The surface this binder covers is mostly loop, with a little strand: a cysteine-bearing turn, the nearby ridge of a second loop, and a stretch of exposed backbone. It belongs to a small zinc finger protein from the TACK group, annotated as containing an HVO-2753-like zinc-binding pocket domain.

The target sequence: MSKERLVFKLLPVDREVFCTSCGRKVTYERGIVAFKCPNCGEAIIVRCSICRKQANEYVCPNCGFTGP

The starting binder, a nanobody: QVQLQESGGGLVQPGGSLRLSCAASGSTSNIYIMGWYRQAPGKQREQVATINIGGNTYYADSVKGRFTISRDNAKNTVYLQMNSLKPEDTAVYYCNAGIYRSGYYFVQSWGQGTQVTVSS

A model of the two together, with the target as the first chain:
């Protein structure tokens, strides 16, 4: 499954989307990734292209797990 | 419910500075991110700066190097230090909080807005 198809399945199509790492609005941006938190499996983490390139940390909004 | 109280707006000359404050009250335990948006007459509301619970920040390109967002977690308050203000910074500034619920679902809370006017 391509990255674009996985992002589509995990994110709402009718709501704004924000980067979990920095808070930037990325609703219509390409090059974002989305995945379930690897620790709790509940929260959906979104990382914008800038935060991916800079390896910026995210904090899970549900359980507090910090990554990448 | 989360309530947001903004303060610190006003009239300032170009090159001047202002400091905005936004205090959150109510059910604040799941606030994940706070930040500032602004809306000038005839324009769409735009994101200015945000800070999440991990301390990571975002700034719009138009304000980078001039504006600084910070927070005091003990007070559930965020600040926006605005330096080197320009006439194009004139807008109503809104505080915003993103409150985590589940999955990707966040509820947003908005302040009433505070006017910032930069004019000679």

Residues are numbered sequentially along each chain, not by an antibody scheme. All structures and outcomes here come from computation, with nothing measured in an assay. Each step edits the binder and is compared with the baseline, the best design so far.

The predicted effect of the first step, Gly103Ile + Tyr105Phe, is that binding gets weaker. In the starting CDR3, Gly103 hydrogen-bonds through its backbone to the target's Glu42 and Ile44, while Tyr105 rests against the target's Arg15. The variant cannot be placed reliably on the target, so it is unclear whether the added bulk or the missing hydroxyl matters.

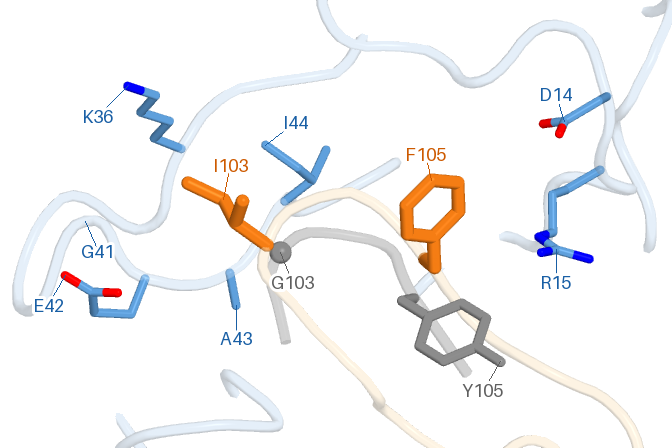
Gly103Ile + Tyr105Phe near the target's Arg15, Glu42 and Ile44, with old side chains in gray, new ones in orange and target residues in blue. Here and below, any dashes link polar atoms that lie close in one sampled model; the description keeps to bonds found in a majority of the models.

When Tyr32Arg + Gly103Phe is modeled, the complex is destabilized. Tyr32, in CDR1, lies against the target's Thr20, Val59 and Pro61 and hydrogen-bonds to the backbone of the first two. A flexible, charged arginine may be a poor substitute for that ring, but the pose is uncertain and position 103 changes too.

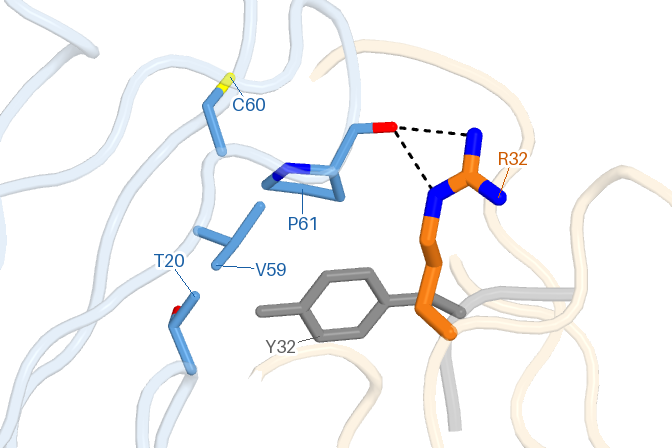
Tyr32Arg beside the target's Thr20, Val59 and Pro61.

Against the baseline, Gly54Glu + Gly103Asn sharply lowers predicted affinity. Gly54, in CDR2, only grazes the target's Val59. A glutamate there might be repelled by the target's nearby Glu57, though no dependable pose emerges to check that idea or separate the edits.

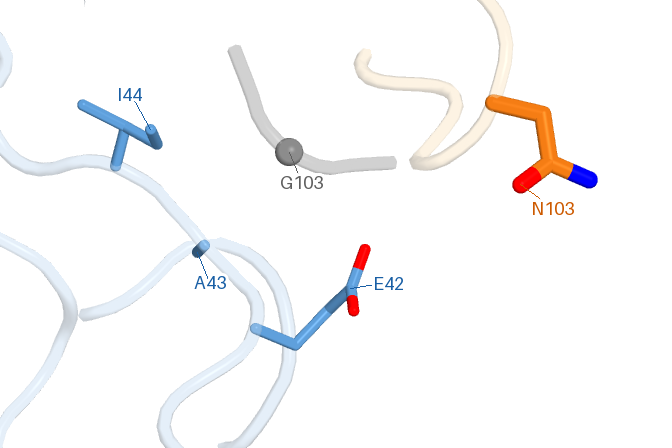
Gly103Asn, laid onto the earlier design's pose, near the target's Glu42, Ala43 and Ile44.

According to the prediction, Tyr32Phe + Thr50Tyr makes the binder worse at holding the target. Phenylalanine keeps the ring at 32 and drops its hydroxyl. Tyrosine replaces a small threonine that hydrogen-bonds to the backbone of the target's Cys22, so crowding is plausible. Again the placement is too uncertain to tell.

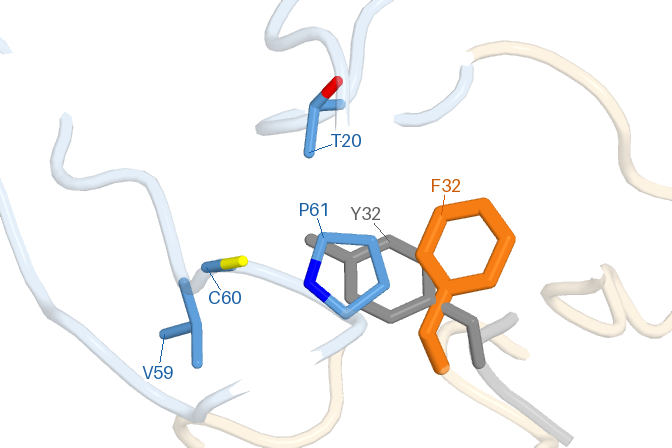
Tyr32Phe alongside the target's Thr20, Val59 and Pro61.

With Asn56Arg + Tyr104Phe, binding is expected to weaken. The binder's Asn56 hydrogen-bonds to the backbone of the target's Ser21 and Glu57, whereas arginine merely leans on Ser21, Cys22 and the target's own Asn56. At 104, phenylalanine keeps contact with the target's Pro12 and Ile44 but gives up Leu11, Val17, Val46 and the hydrogen bond to Phe18's backbone. Either loss could be responsible.

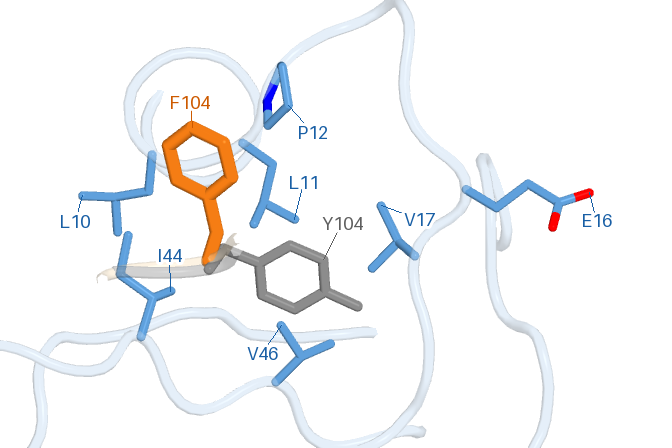
Tyr104Phe among the target's Leu11, Pro12, Val17, Ile44 and Val46.

Modeling Gly98Lys + Phe106Thr gives a more stable complex. Gly98 has no lasting contact, but lysine reaches the target's Phe18, whose ring can suit its long hydrocarbon stem. Position 106 leaves the target's Pro61 and, as threonine, just brushes Arg15. Elsewhere, the binder's Thr50 and Asn52 settle against the target's Gly23 and Ser21, while Tyr32 loses its hydrogen bonds. The new packing may outweigh those losses, and the pair becomes the baseline.

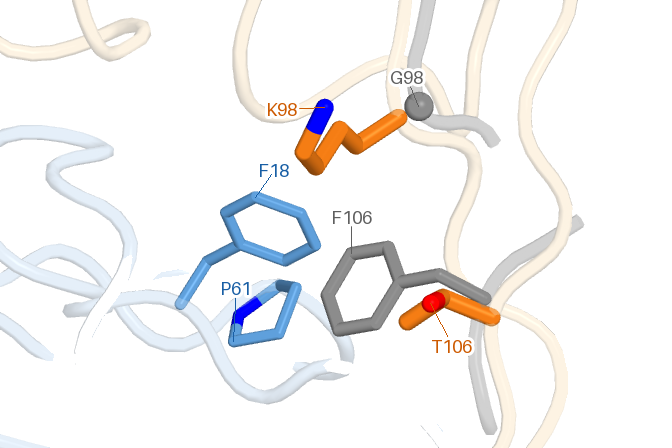
Gly98Lys + Phe106Thr with the target's Phe18 and Pro61.

Relative to this baseline, Tyr32Lys + Gly103His greatly reduces computed affinity. Tyr32 now rests on the target's Pro61, and Gly103 pairs backbone to backbone with the target's Ile44. Losing the ring against proline could be costly, but the variant yields no trustworthy pose.

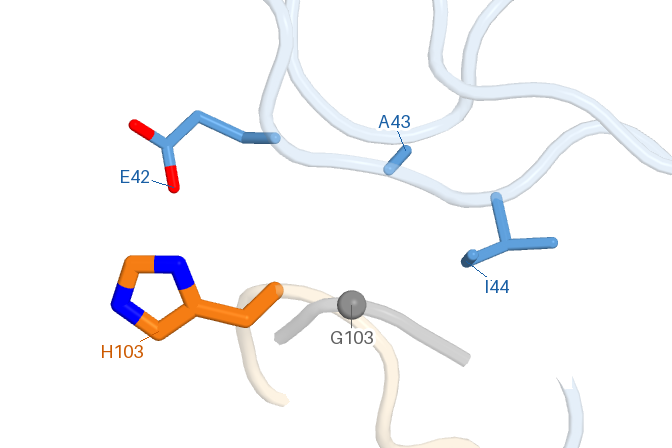
Gly103His next to the target's Glu42, Ala43 and Ile44.

The prediction for Asn52Tyr + Asn56Tyr is a much poorer hold on the target. These CDR2 asparagines hydrogen-bond to target backbone, Asn52 at Thr20 and Ser21, and Asn56 at Glu57. Large rings may not fit where compact amides do, although the unresolved placement leaves that a guess.

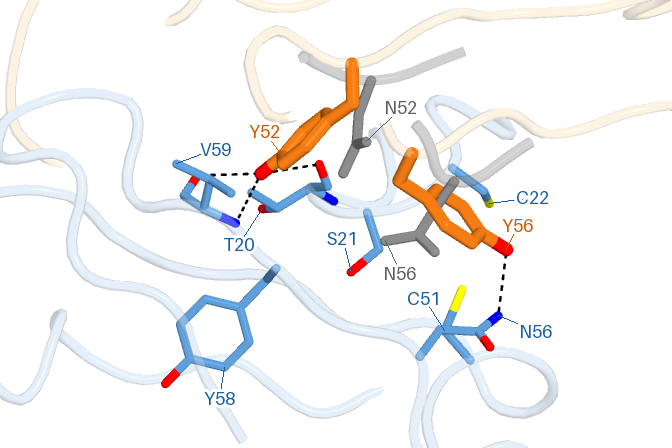
Asn52Tyr + Asn56Tyr near the target's Thr20, Ser21, Cys22 and Val59.

The effect of Lys98Pro + Gly103Gln is a drop in predicted binding strength. Proline loses the lysine's contact with the target's Phe18, and glutamine keeps the backbone bond to the target's Ile44 without adding packing. The binder's Asn52 and Ile53 also slip away from contacts. Proline's rigidity may be reshaping CDR3, with effects beyond the loop.

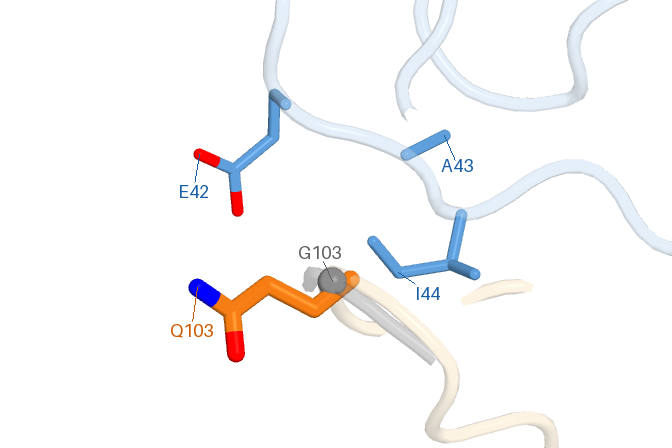
Gly103Gln by the target's Glu42, Ala43 and Ile44.

When Tyr58Gln + Gln108His is modeled, the complex loses stability. The binder's Tyr58 spans the target's Cys22 and Arg24, while glutamine retains only Cys22. Histidine at 108 makes firmer contact with the target's Phe18, and the framework's Gln47 switches backbone partners. The lost aromatic surface at 58 is a plausible cost.

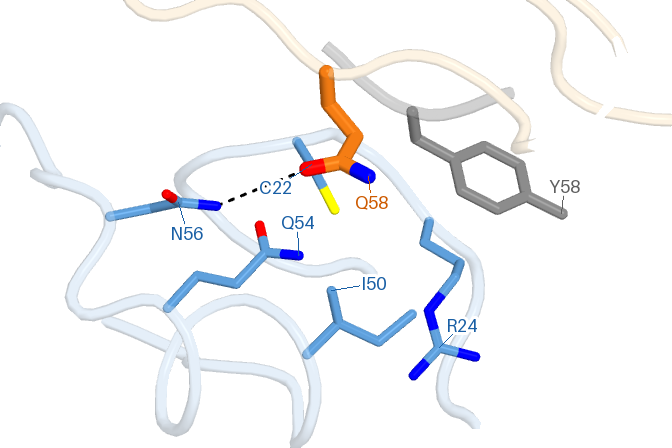
Tyr58Gln near the target's Cys22 and Arg24.

Applied to the current baseline, Gly103Ile + Tyr105Phe raises predicted affinity. Isoleucine gives up the backbone bond but nestles against the target's Lys36, Glu42, Ala43 and Ile44, while Phe105 only skims Arg15. The binder's Tyr100 gains a hydrogen bond to the backbone of the target's Glu42. Tyr104 gains one to the target's Arg15 as it leaves Leu11, Pro12 and Val17.

The pair is carried forward. These same edits came out as a loss in the first step, and the only difference is Gly98Lys + Phe106Thr, which may let CDR3 sit in a way that accommodates them.

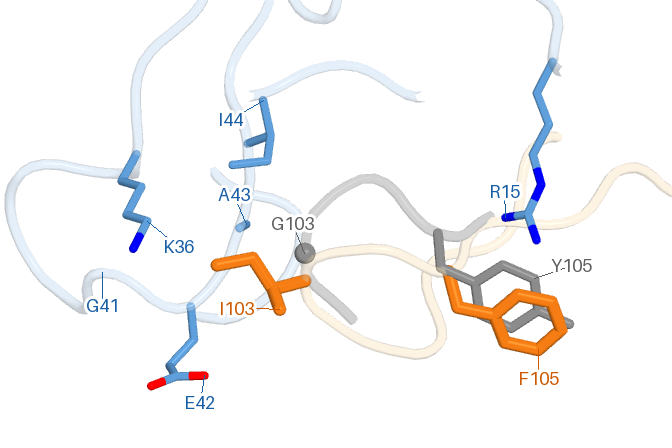
Gly103Ile + Tyr105Phe with the target's Arg15, Lys36, Glu42, Ala43 and Ile44.

According to the prediction, Thr57Asn + Tyr104Asp loosens the binder's grip. Position 57 scarcely meets the target's Cys22 either way. Aspartate at 104 preserves the backbone bond to the target's Arg15 but loses the packing on Ile44, suggesting that a short, charged side chain is ill suited to this greasy spot.

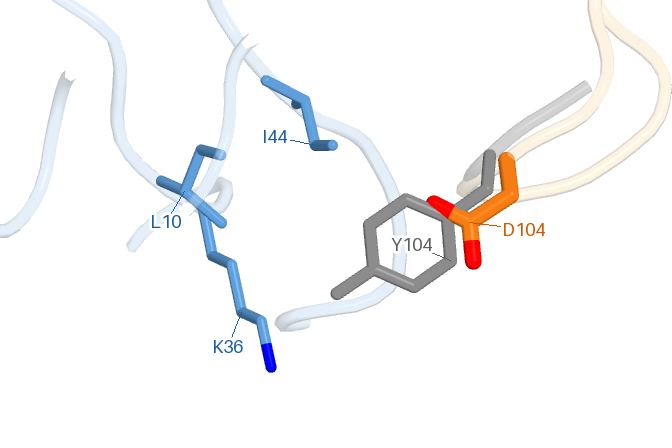
Tyr104Asp near the target's Leu10, Lys36 and Ile44.

With Tyr32Asn + Tyr100Ala, binding is expected to become far weaker. Both tyrosines lie on the target's Pro61, and Tyr100 also touches Ala43 and Asn62 and bonds to Glu42's backbone. Removing both rings probably strips away important packing, though no reliable pose is available to confirm it.

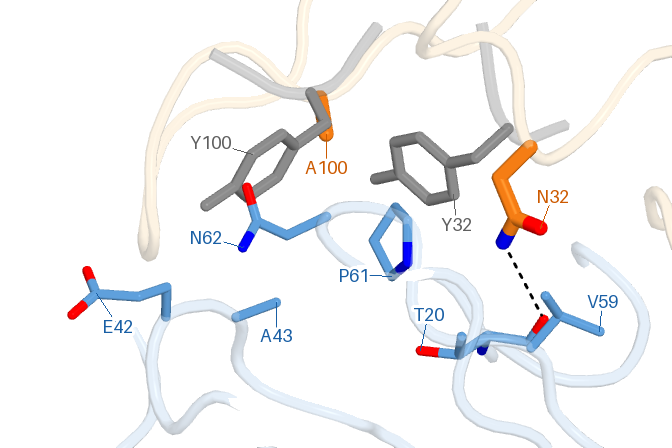
Tyr32Asn + Tyr100Ala around the target's Thr20, Glu42, Ala43, Pro61 and Asn62.

In the model, Gly54Arg + Gln108Glu stabilizes the complex. Where glycine offered almost nothing, arginine stretches over the target's Val59 and Thr66 and forms a salt bridge with Glu57. Glu108 stays on the target's Phe18 but trades a hydrogen bond with Glu16 for a like-charge encounter. The binder's Gln47 and Tyr58 also adjust their contacts. Arginine looks the likelier source of the gain, though it is not tested alone. Both edits join the baseline.

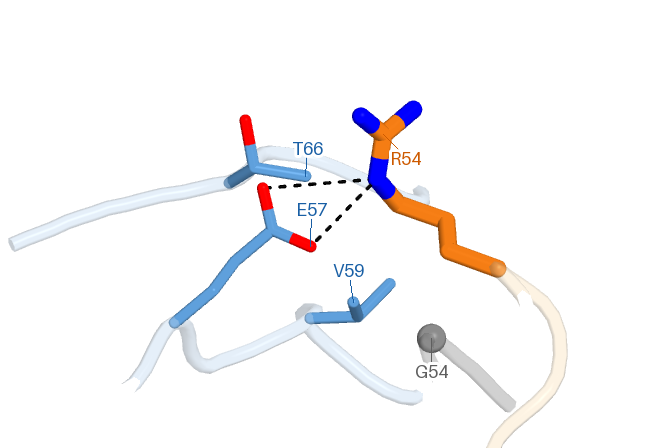
Gly54Arg with the target's Glu57, Val59 and Thr66.

Compared with that baseline, Arg54Val + Ile103Leu cuts predicted affinity steeply. Valine reaches only the target's Val59, forfeiting Thr66 and the salt bridge to Glu57. Leucine touches the same target residues as isoleucine and adds a backbone bond to Glu42. The contacts therefore point toward the lost arginine.

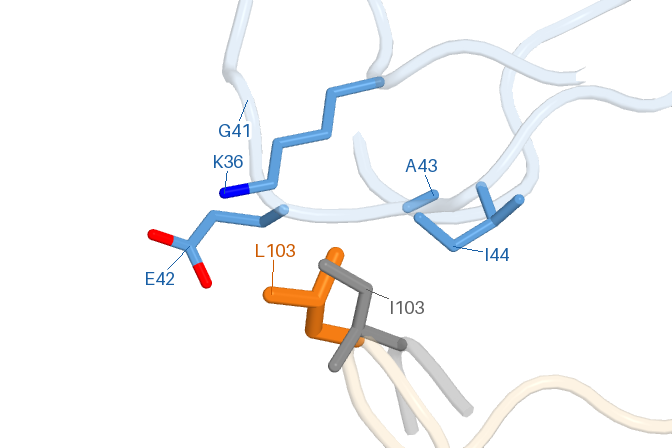
Ile103Leu against the target's Lys36, Glu42, Ala43 and Ile44.

The prediction for Tyr32Phe + Val107Glu is a better hold on the target. Phenylalanine sits on the target's Pro61 just as tyrosine did, and position 107 has no persistent contact before or after. The binder's Thr106 does gain contact with the target's Phe18, but the contacts explain little of the improvement. The pair is kept.

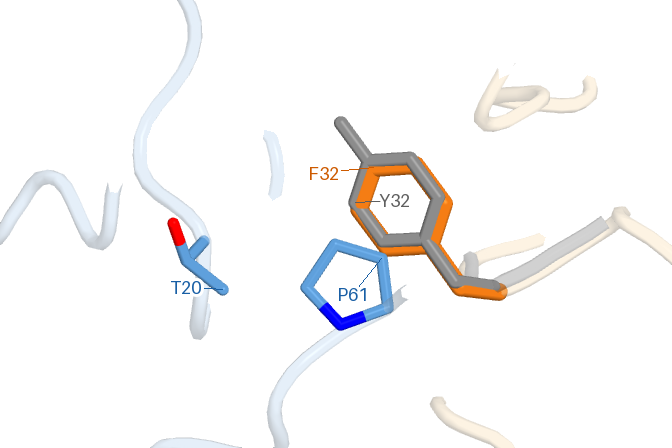
Tyr32Phe beside the target's Thr20 and Pro61.

This last design is the best overall, with a confidently modeled interface and much stronger predicted binding than the start. It carries Tyr32Phe + Gly54Arg + Gly98Lys + Gly103Ile + Tyr105Phe + Phe106Thr + Val107Glu + Gln108Glu.

Its sequence: QVQLQESGGGLVQPGGSLRLSCAASGSTSNIFIMGWYRQAPGKQREQVATINIRGNTYYADSVKGRFTISRDNAKNTVYLQMNSLKPEDTAVYYCNAKIYRSIYFTEESWGQGTQVTVSS

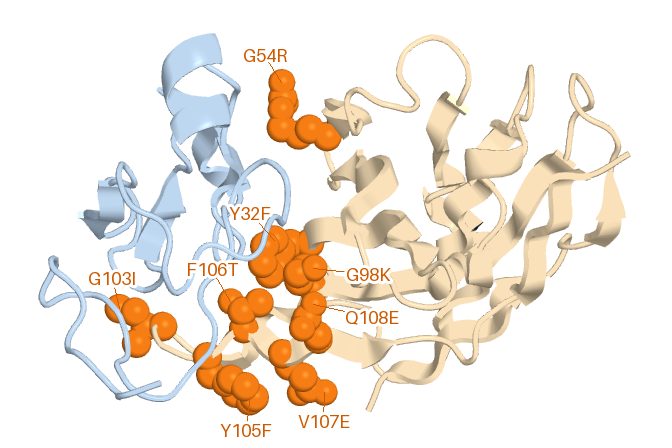
The final complex, with the target in pale blue, the binder in pale orange and side chains that differ from the start as orange spheres.

Because the edits came in pairs, the advice for any single position is an inference. The predictions favor aromatic rings at binder positions 32 and 100 against the target's Pro61, with the hydroxyl dispensable at 32 in the final setting. They favor a long, positive side chain at 54 to meet the target's Glu57, and lysine at 98 along the target's Phe18. Isoleucine at 103 suits the target's Glu42 to Ile44 stretch, but only once the surrounding CDR3 has changed.

Around the target's Cys22 turn, the favored designs keep the binder's Gln47 and Thr50 for backbone hydrogen bonds and Tyr58 for packing. They also retain Tyr104, which ends up on the target's Leu10. The changes to avoid, on these predictions, are large rings at 50, 52 and 56, proline at 98, a short or acidic side chain at 54, and small or polar replacements for the rings at 32, 58, 100 and 104.